The target is a KEOPS complex Pcc1-like subunit from Methanobacteriales: MKPQRIQGEFQIQLEDEKTAHIIWKAIKPEIENSPSTRSKMKMKREDKIIILKIESKDSTAFRAAMNSTLRWIKLAYDIIKLAKGDKLWNFQKTSNTN

The starting design is an 85-residue minibinder: DIIEDILDLAFLNGVNFRFKIKIIDDGDIITITAEIKRSKKDGKRIIIKITIKHNGKLIKEEADEFDADEDVYPKFKDIFLEVLQ

The site has two parts. The binder's first strand pairs with a target strand running from Arg5 to Gln13, while its first helix lies against a target helix bearing Asn67, Leu70, Arg71, Lys74 and Tyr77. All structures here are computed, as is every judgment of whether an edit strengthens, weakens or preserves binding. Each trial edits the best design so far, called the parent.

Binder Phe19, in the paired strand, rests on target Phe10, and the terminal Gln85 makes a backbone hydrogen bond with target Arg63. Does F19R+Q85Y bind more tightly, more loosely or the same? Far more loosely, by prediction. No reliable pose emerges. Putting a charge against an aromatic ring that had a nonpolar partner is a plausible cause, though Tyr85 may contribute.

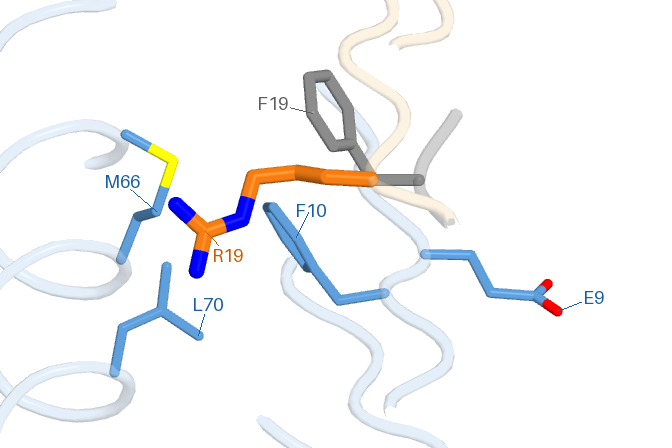
F19R overlaid on the parent's pose near target Phe10, Met66 and Leu70, with the old side chain gray, the new one orange and target residues blue. Each close-up shows one of several predicted models, with close polar atoms joined by dashes; the text goes by what most predictions agree on, which may be fewer bonds.

F19N+L84F changes the same Phe10 partner, along with binder Leu84, whose backbone bonds to target Arg63. Is it affinity-enhancing, affinity-reducing or neutral? The prediction is affinity-reducing. Asn19 still meets Phe10, and Phe84 keeps the bond while packing against target Phe62 and Arg63. That packing may not repay the loss of an aromatic ring at 19.

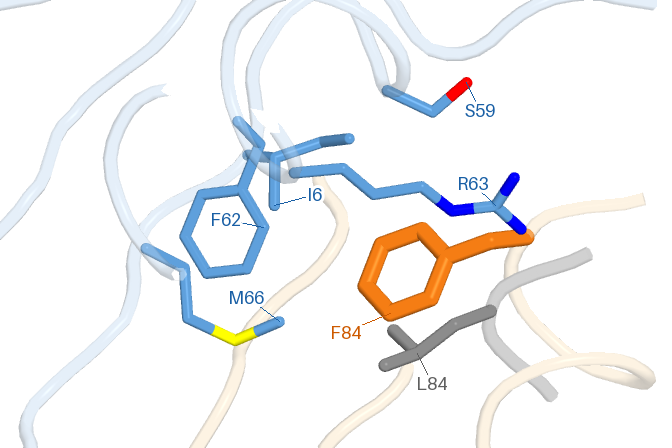
L84F beside target Phe62, Arg63 and Met66.

Binder Lys20 pairs through its backbone with target Glu9, next to the Phe19 contact. Is F19H+K20Q a stronger or weaker binder than the parent? Much weaker in the model, with no dependable pose. Every polar replacement at 19 has fared badly, which suggests a need for a nonpolar side chain, although each came with a second edit.

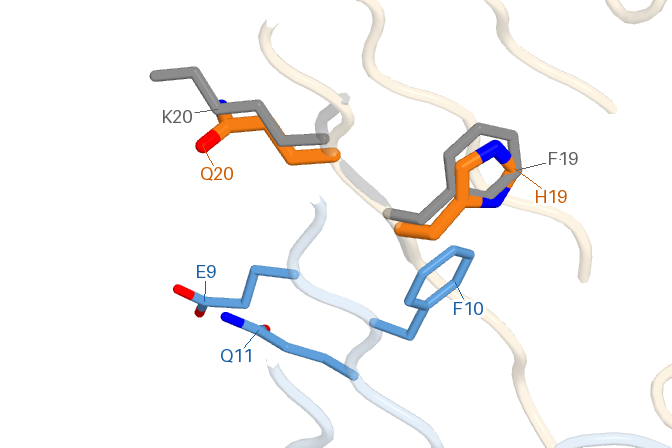
F19H+K20Q near target Glu9, Phe10 and Gln11.

Binder Asp1 only grazes target Arg71, while loop residue Asn13 lies against target Tyr77 and bonds to it through the backbone. What is the verdict on D1Y+N13M? About the same predicted binding. Tyr1 finds no lasting partner, and Met13 keeps both Tyr77 contacts, as befits a bond that needs no particular side chain.

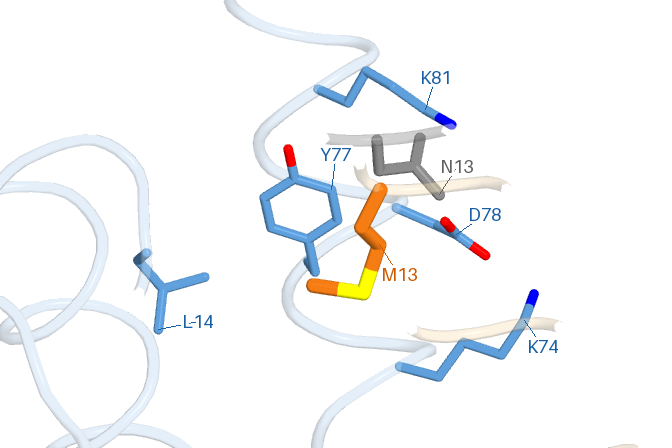
N13M near target Lys74, Tyr77 and Lys81.

Binder Ile2 starts the first helix against target Asn67 and Leu70, and Asn16 pairs by its backbone with target Gln13. How does I2P+N16V affect affinity? It is predicted to enhance it, and becomes the parent. Pro2 sits against target Met66 and Asn67. Val16 keeps the pairing and adds packing on Gln13, which also gains a hydrogen bond from binder Arg18. Proline suits a helix's first turn and valine suits a strand, so either could be helping.

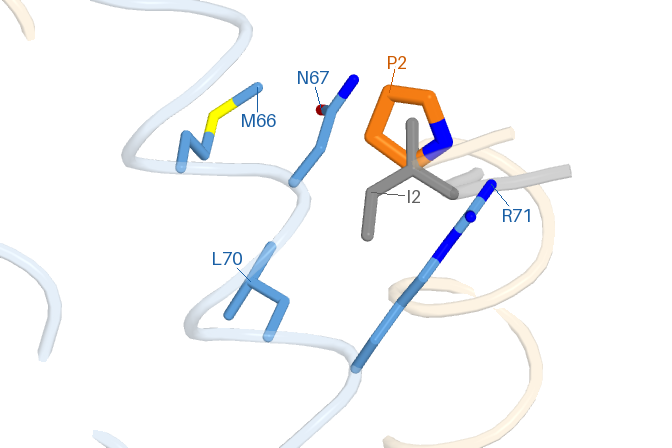
I2P near target Met66, Asn67 and Leu70.

Binder Arg18 now pairs with the backbone of target Gln11 and bonds to target Gln13, while Asp1 still just brushes target Arg71. Is D1F+R18E stronger or weaker? Weaker, according to the prediction. Phe1 hardly reaches target Asn67, and Glu18 keeps the pairing but drops the Gln13 bond. The shorter, acidic side chain is the likelier culprit, since an aromatic residue at 1 was tolerated earlier.

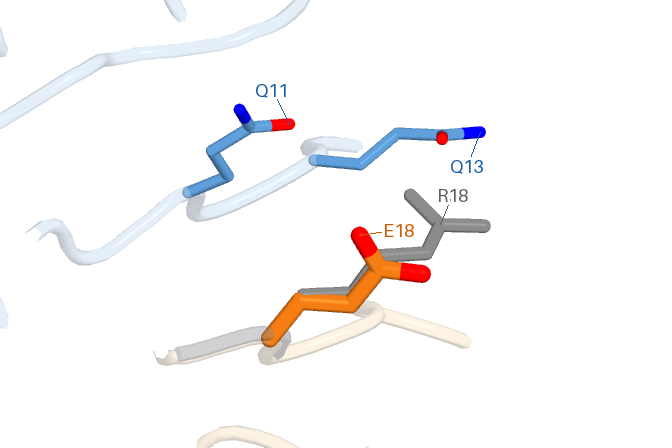
R18E beside target Gln11 and Gln13.

Binder Lys22 pairs with the backbone of target Gln7. Does K22T tighten or loosen binding? Neither, by prediction. Thr22 makes the same pairing, so the lysine side chain appears dispensable.

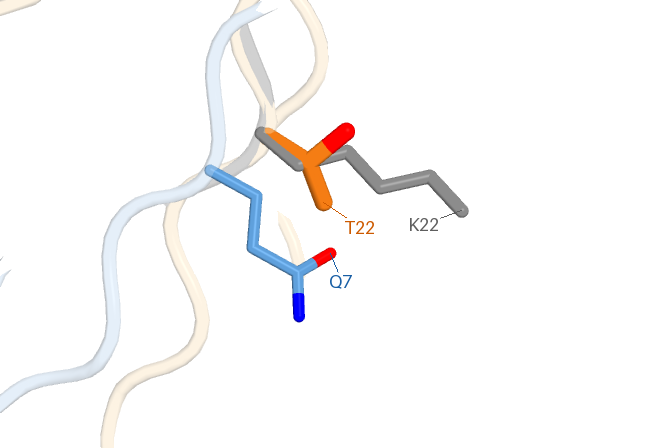
K22T beside target Gln7.

Binder Phe17 packs against target Phe10, Ile12 and Leu70, whereas Ile36, in the second strand, has no consistent target contact. Does F17V+I36F enhance affinity, reduce it or leave it alone? It enhances predicted affinity and is carried forward. Val17 merely skims target Gln11, and Phe36 stays off the target. The first helix shifts its contacts: binder Asp5 and Leu9 gain target Leu70, and binder Ile6 trades Leu70 for Met66. Repacking within the binder may seat that helix better, but neither edit can be credited alone.

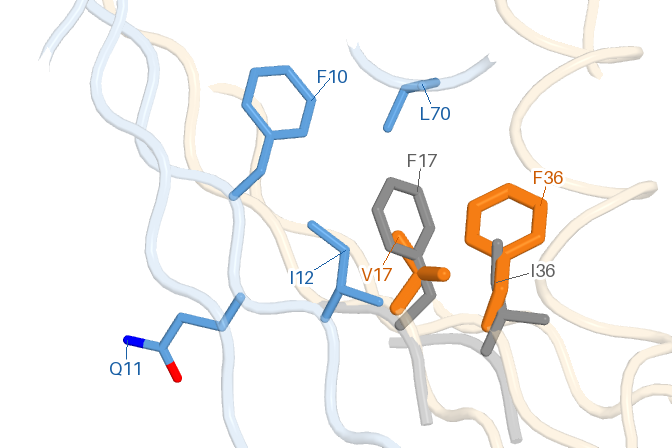
F17V+I36F with target Phe10, Gln11, Ile12 and Leu70.

Binder Ile6 thus rests on target Met66, and Gly14, in the loop before the paired strand, lightly touches target Gln13, Leu14 and Glu15. Is I6F+G14E stronger or weaker than the parent? Far weaker, as computed. Phe6 reaches target Ile12 and Leu70, binder Asp5 loses its packing on Leu70 and Arg71, and Glu14 gains nothing. The ring may crowd the helix, or the loop may resent losing glycine and gaining a charge near Glu15.

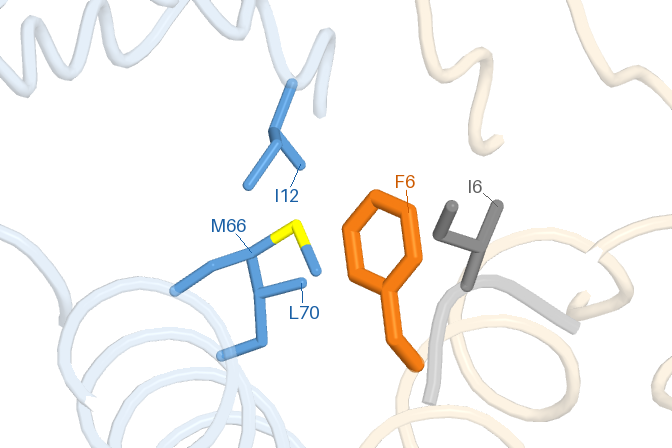
I6F among target Ile12, Met66 and Leu70.

Binder Leu12, just past the first helix, leans on target Lys74 and Tyr77. Does L12Q bind more tightly, more loosely or the same? More tightly in the model, making it the new parent. Gln12 keeps Tyr77, packs against target Trp89 and hydrogen bonds to that residue's backbone. Binder Leu7 also picks up target Phe91. Glutamine's amide offers a bond that leucine cannot, and this probably helps engage the target's C-terminal tail.

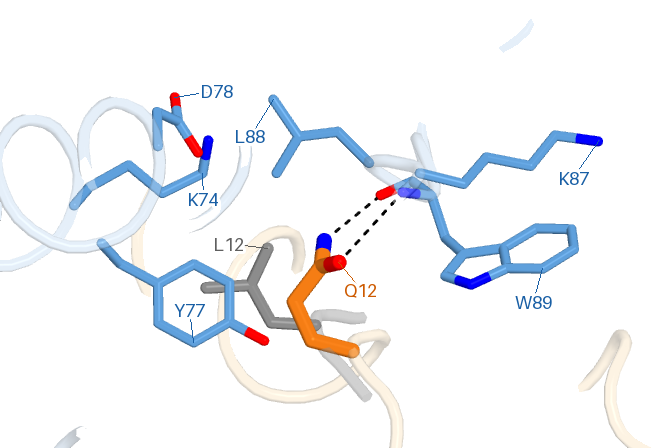
L12Q near target Lys74, Tyr77 and Trp89.

Binder Asp1 now makes a backbone bond with target Asn67, and Asp5 forms a salt bridge with target Arg71. Where does D1S+D5Y fall on affinity? It is predicted to be neutral. Ser1 only brushes Asn67, while Tyr5 spreads across target Leu70, Arg71 and Lys74. That packing may offset the lost bridge. The tail contacts of binder Leu7 and Phe11 also slip, at no evident cost.

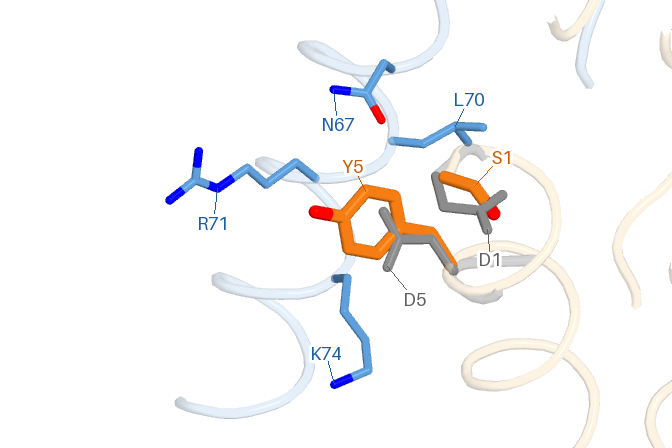
D1S+D5Y near target Asn67, Leu70, Arg71 and Lys74.

Binder Gln12 holds target Tyr77 and Trp89, and Val16 pairs with and packs against target Gln13. Is Q12I+V16P the stronger or weaker binder? The weaker, by prediction. Ile12 has no stable target contact, and binder Leu7 and Phe11 let go of the tail, while Pro16 retains its Gln13 contacts. Losing the amide at 12 fits the L12Q result, though proline may also strain the strand.

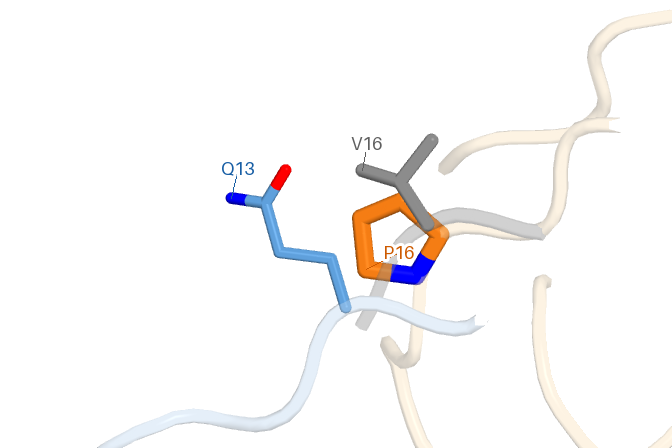
V16P beside target Gln13.

Binder Gly14 has only faint contact with target Gln13, Leu14 and Glu15. What is the verdict on G14P? Much looser predicted binding. Pro14 packs against Glu15, and binder Gln12 gains a bond to target Lys81, but Leu7 and Phe11 lose the tail. With both replacements at 14 faring so poorly, the loop probably needs a backbone shape that glycine adopts most easily.

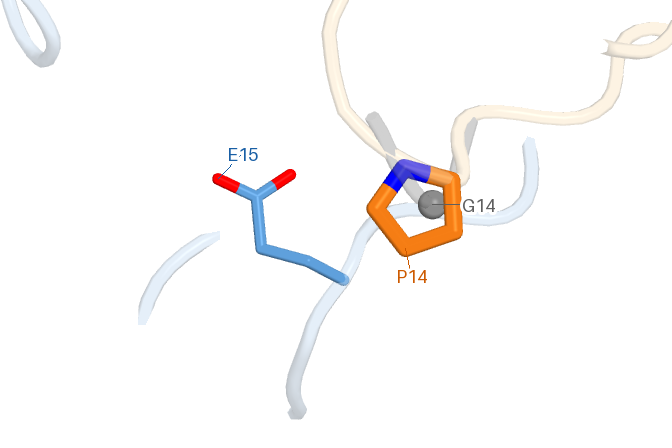
G14P beside target Glu15.

Binder Lys22 still pairs with target Gln7. On the current parent, is K22T affinity-enhancing, affinity-reducing or neutral? Neutral, the model says. The pairing survives, and although binder Ile24 stops packing on Gln7, the backbone link seems sufficient.

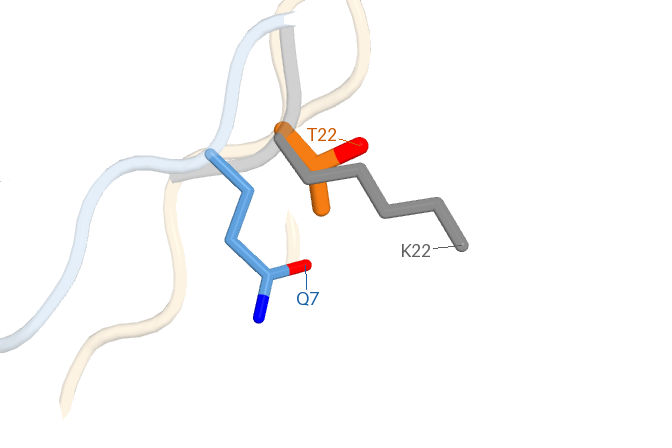
K22T next to target Gln7.

D5Y+K22T alters both the salt bridge to target Arg71 and the residue paired with target Gln7. Is it stronger or weaker? It is predicted to be about on par with the parent. Tyr5 covers target Leu70, Arg71 and Lys74, and Thr22 keeps the pairing, so the two appear to combine without benefit or penalty.

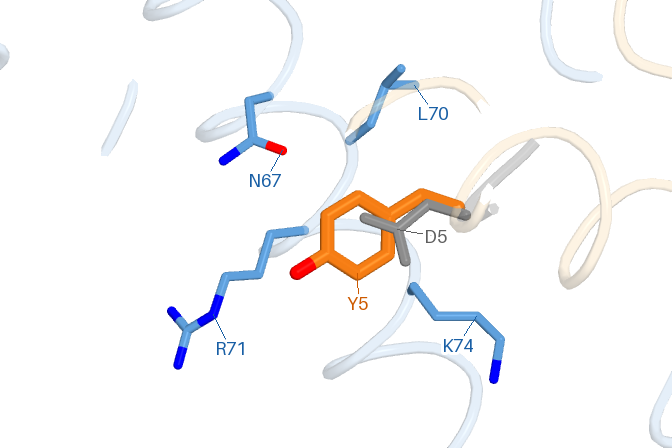
D5Y near target Leu70, Arg71 and Lys74.

With only binder Asp5, the partner of target Arg71, replaced, is D5Y tighter, looser or the same? The same, as computed. Tyr5 again lies across target Leu70, Arg71 and Lys74. Arginine and lysine have long stems that can pack against a ring, so this patch seems to accept either a complementary charge or an aromatic face.

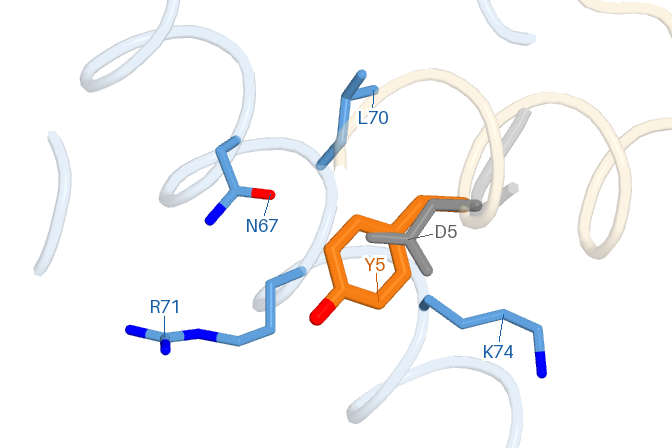
D5Y against target Asn67, Leu70, Arg71 and Lys74.

Binder Lys20 pairs with the backbone of target Glu9. How should K20R be classed for affinity? As neutral, by prediction. Arg20 preserves both the pairing and the positive charge, and adds no contact.

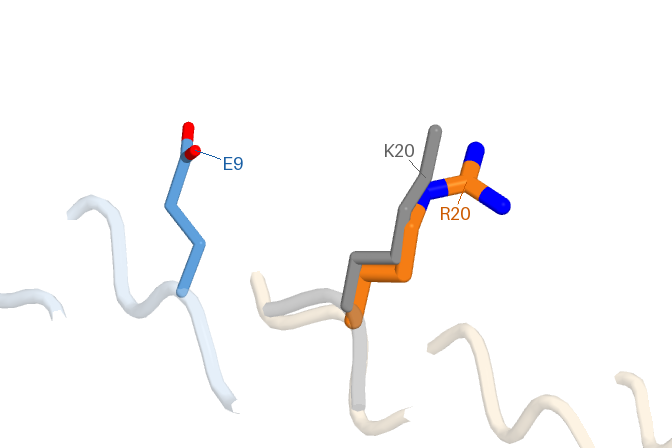
K20R beside target Glu9.

Binder Ile21 packs against target Phe62, and Asp5 bridges to target Arg71. Is D5Y+I21V stronger or weaker than the parent? Roughly level with it in the model. Tyr5 makes its familiar contacts, and Val21 still reaches Phe62, suggesting that a slightly smaller branched side chain is enough there.

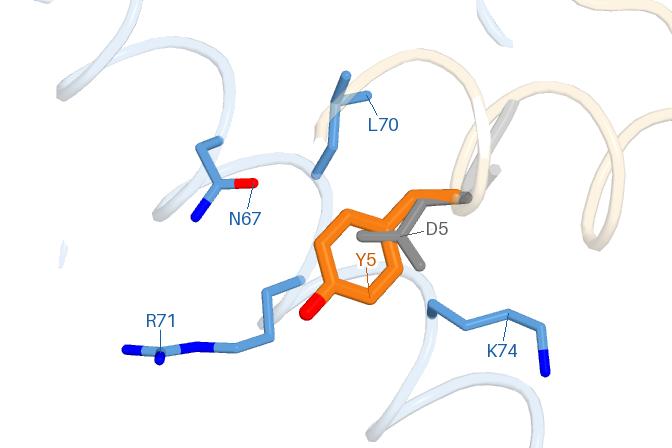
D5Y alongside target Leu70, Arg71 and Lys74.

The best design carries I2P+L12Q+N16V+F17V+I36F. Its interface is confidently modelled, and it is predicted to bind far better than the start.

Its sequence is: DPIEDILDLAFQNGVVVRFKIKIIDDGDIITITAEFKRSKKDGKRIIIKITIKHNGKLIKEEADEFDADEDVYPKFKDIFLEVLQ

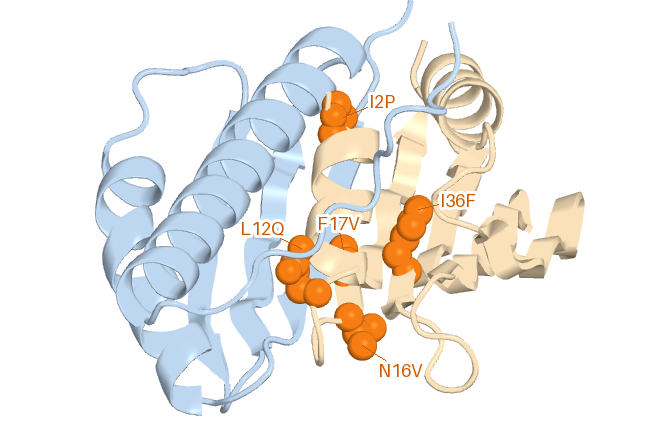
The final complex, with the target pale blue, the binder pale orange and side chains that differ from the start as orange spheres.

For this target, the predictions favor a strand that pairs through binder positions 16, 18, 20, 22 and 24 with target Gln13, Gln11, Glu9, Gln7 and Arg5. Lysine or arginine serves at 20, and lysine or threonine at 22. The intervening side chains should be nonpolar: Val17 on target Ile12, Phe19 on target Phe10, and isoleucine or valine at 21 on target Phe62. Val17 earned its place together with Phe36, as did Val16 with Pro2.

Against the target's helix, the favored binder sets Pro2 by Met66 and Asn67, Ile6 on Leu70, Leu9 on Lys74 and Tyr77, and aspartate or tyrosine at 5 by Arg71. The clearest single gain is binder Gln12, which bonds to the backbone of target Trp89, with binder Leu7 and Phe11 packing on the same tail.

The predictions argue most directly against replacing binder Gly14. On the evidence of paired edits, they also discourage polar residues at 19, glutamate at 18, phenylalanine at 6, and isoleucine at 12 with proline at 16.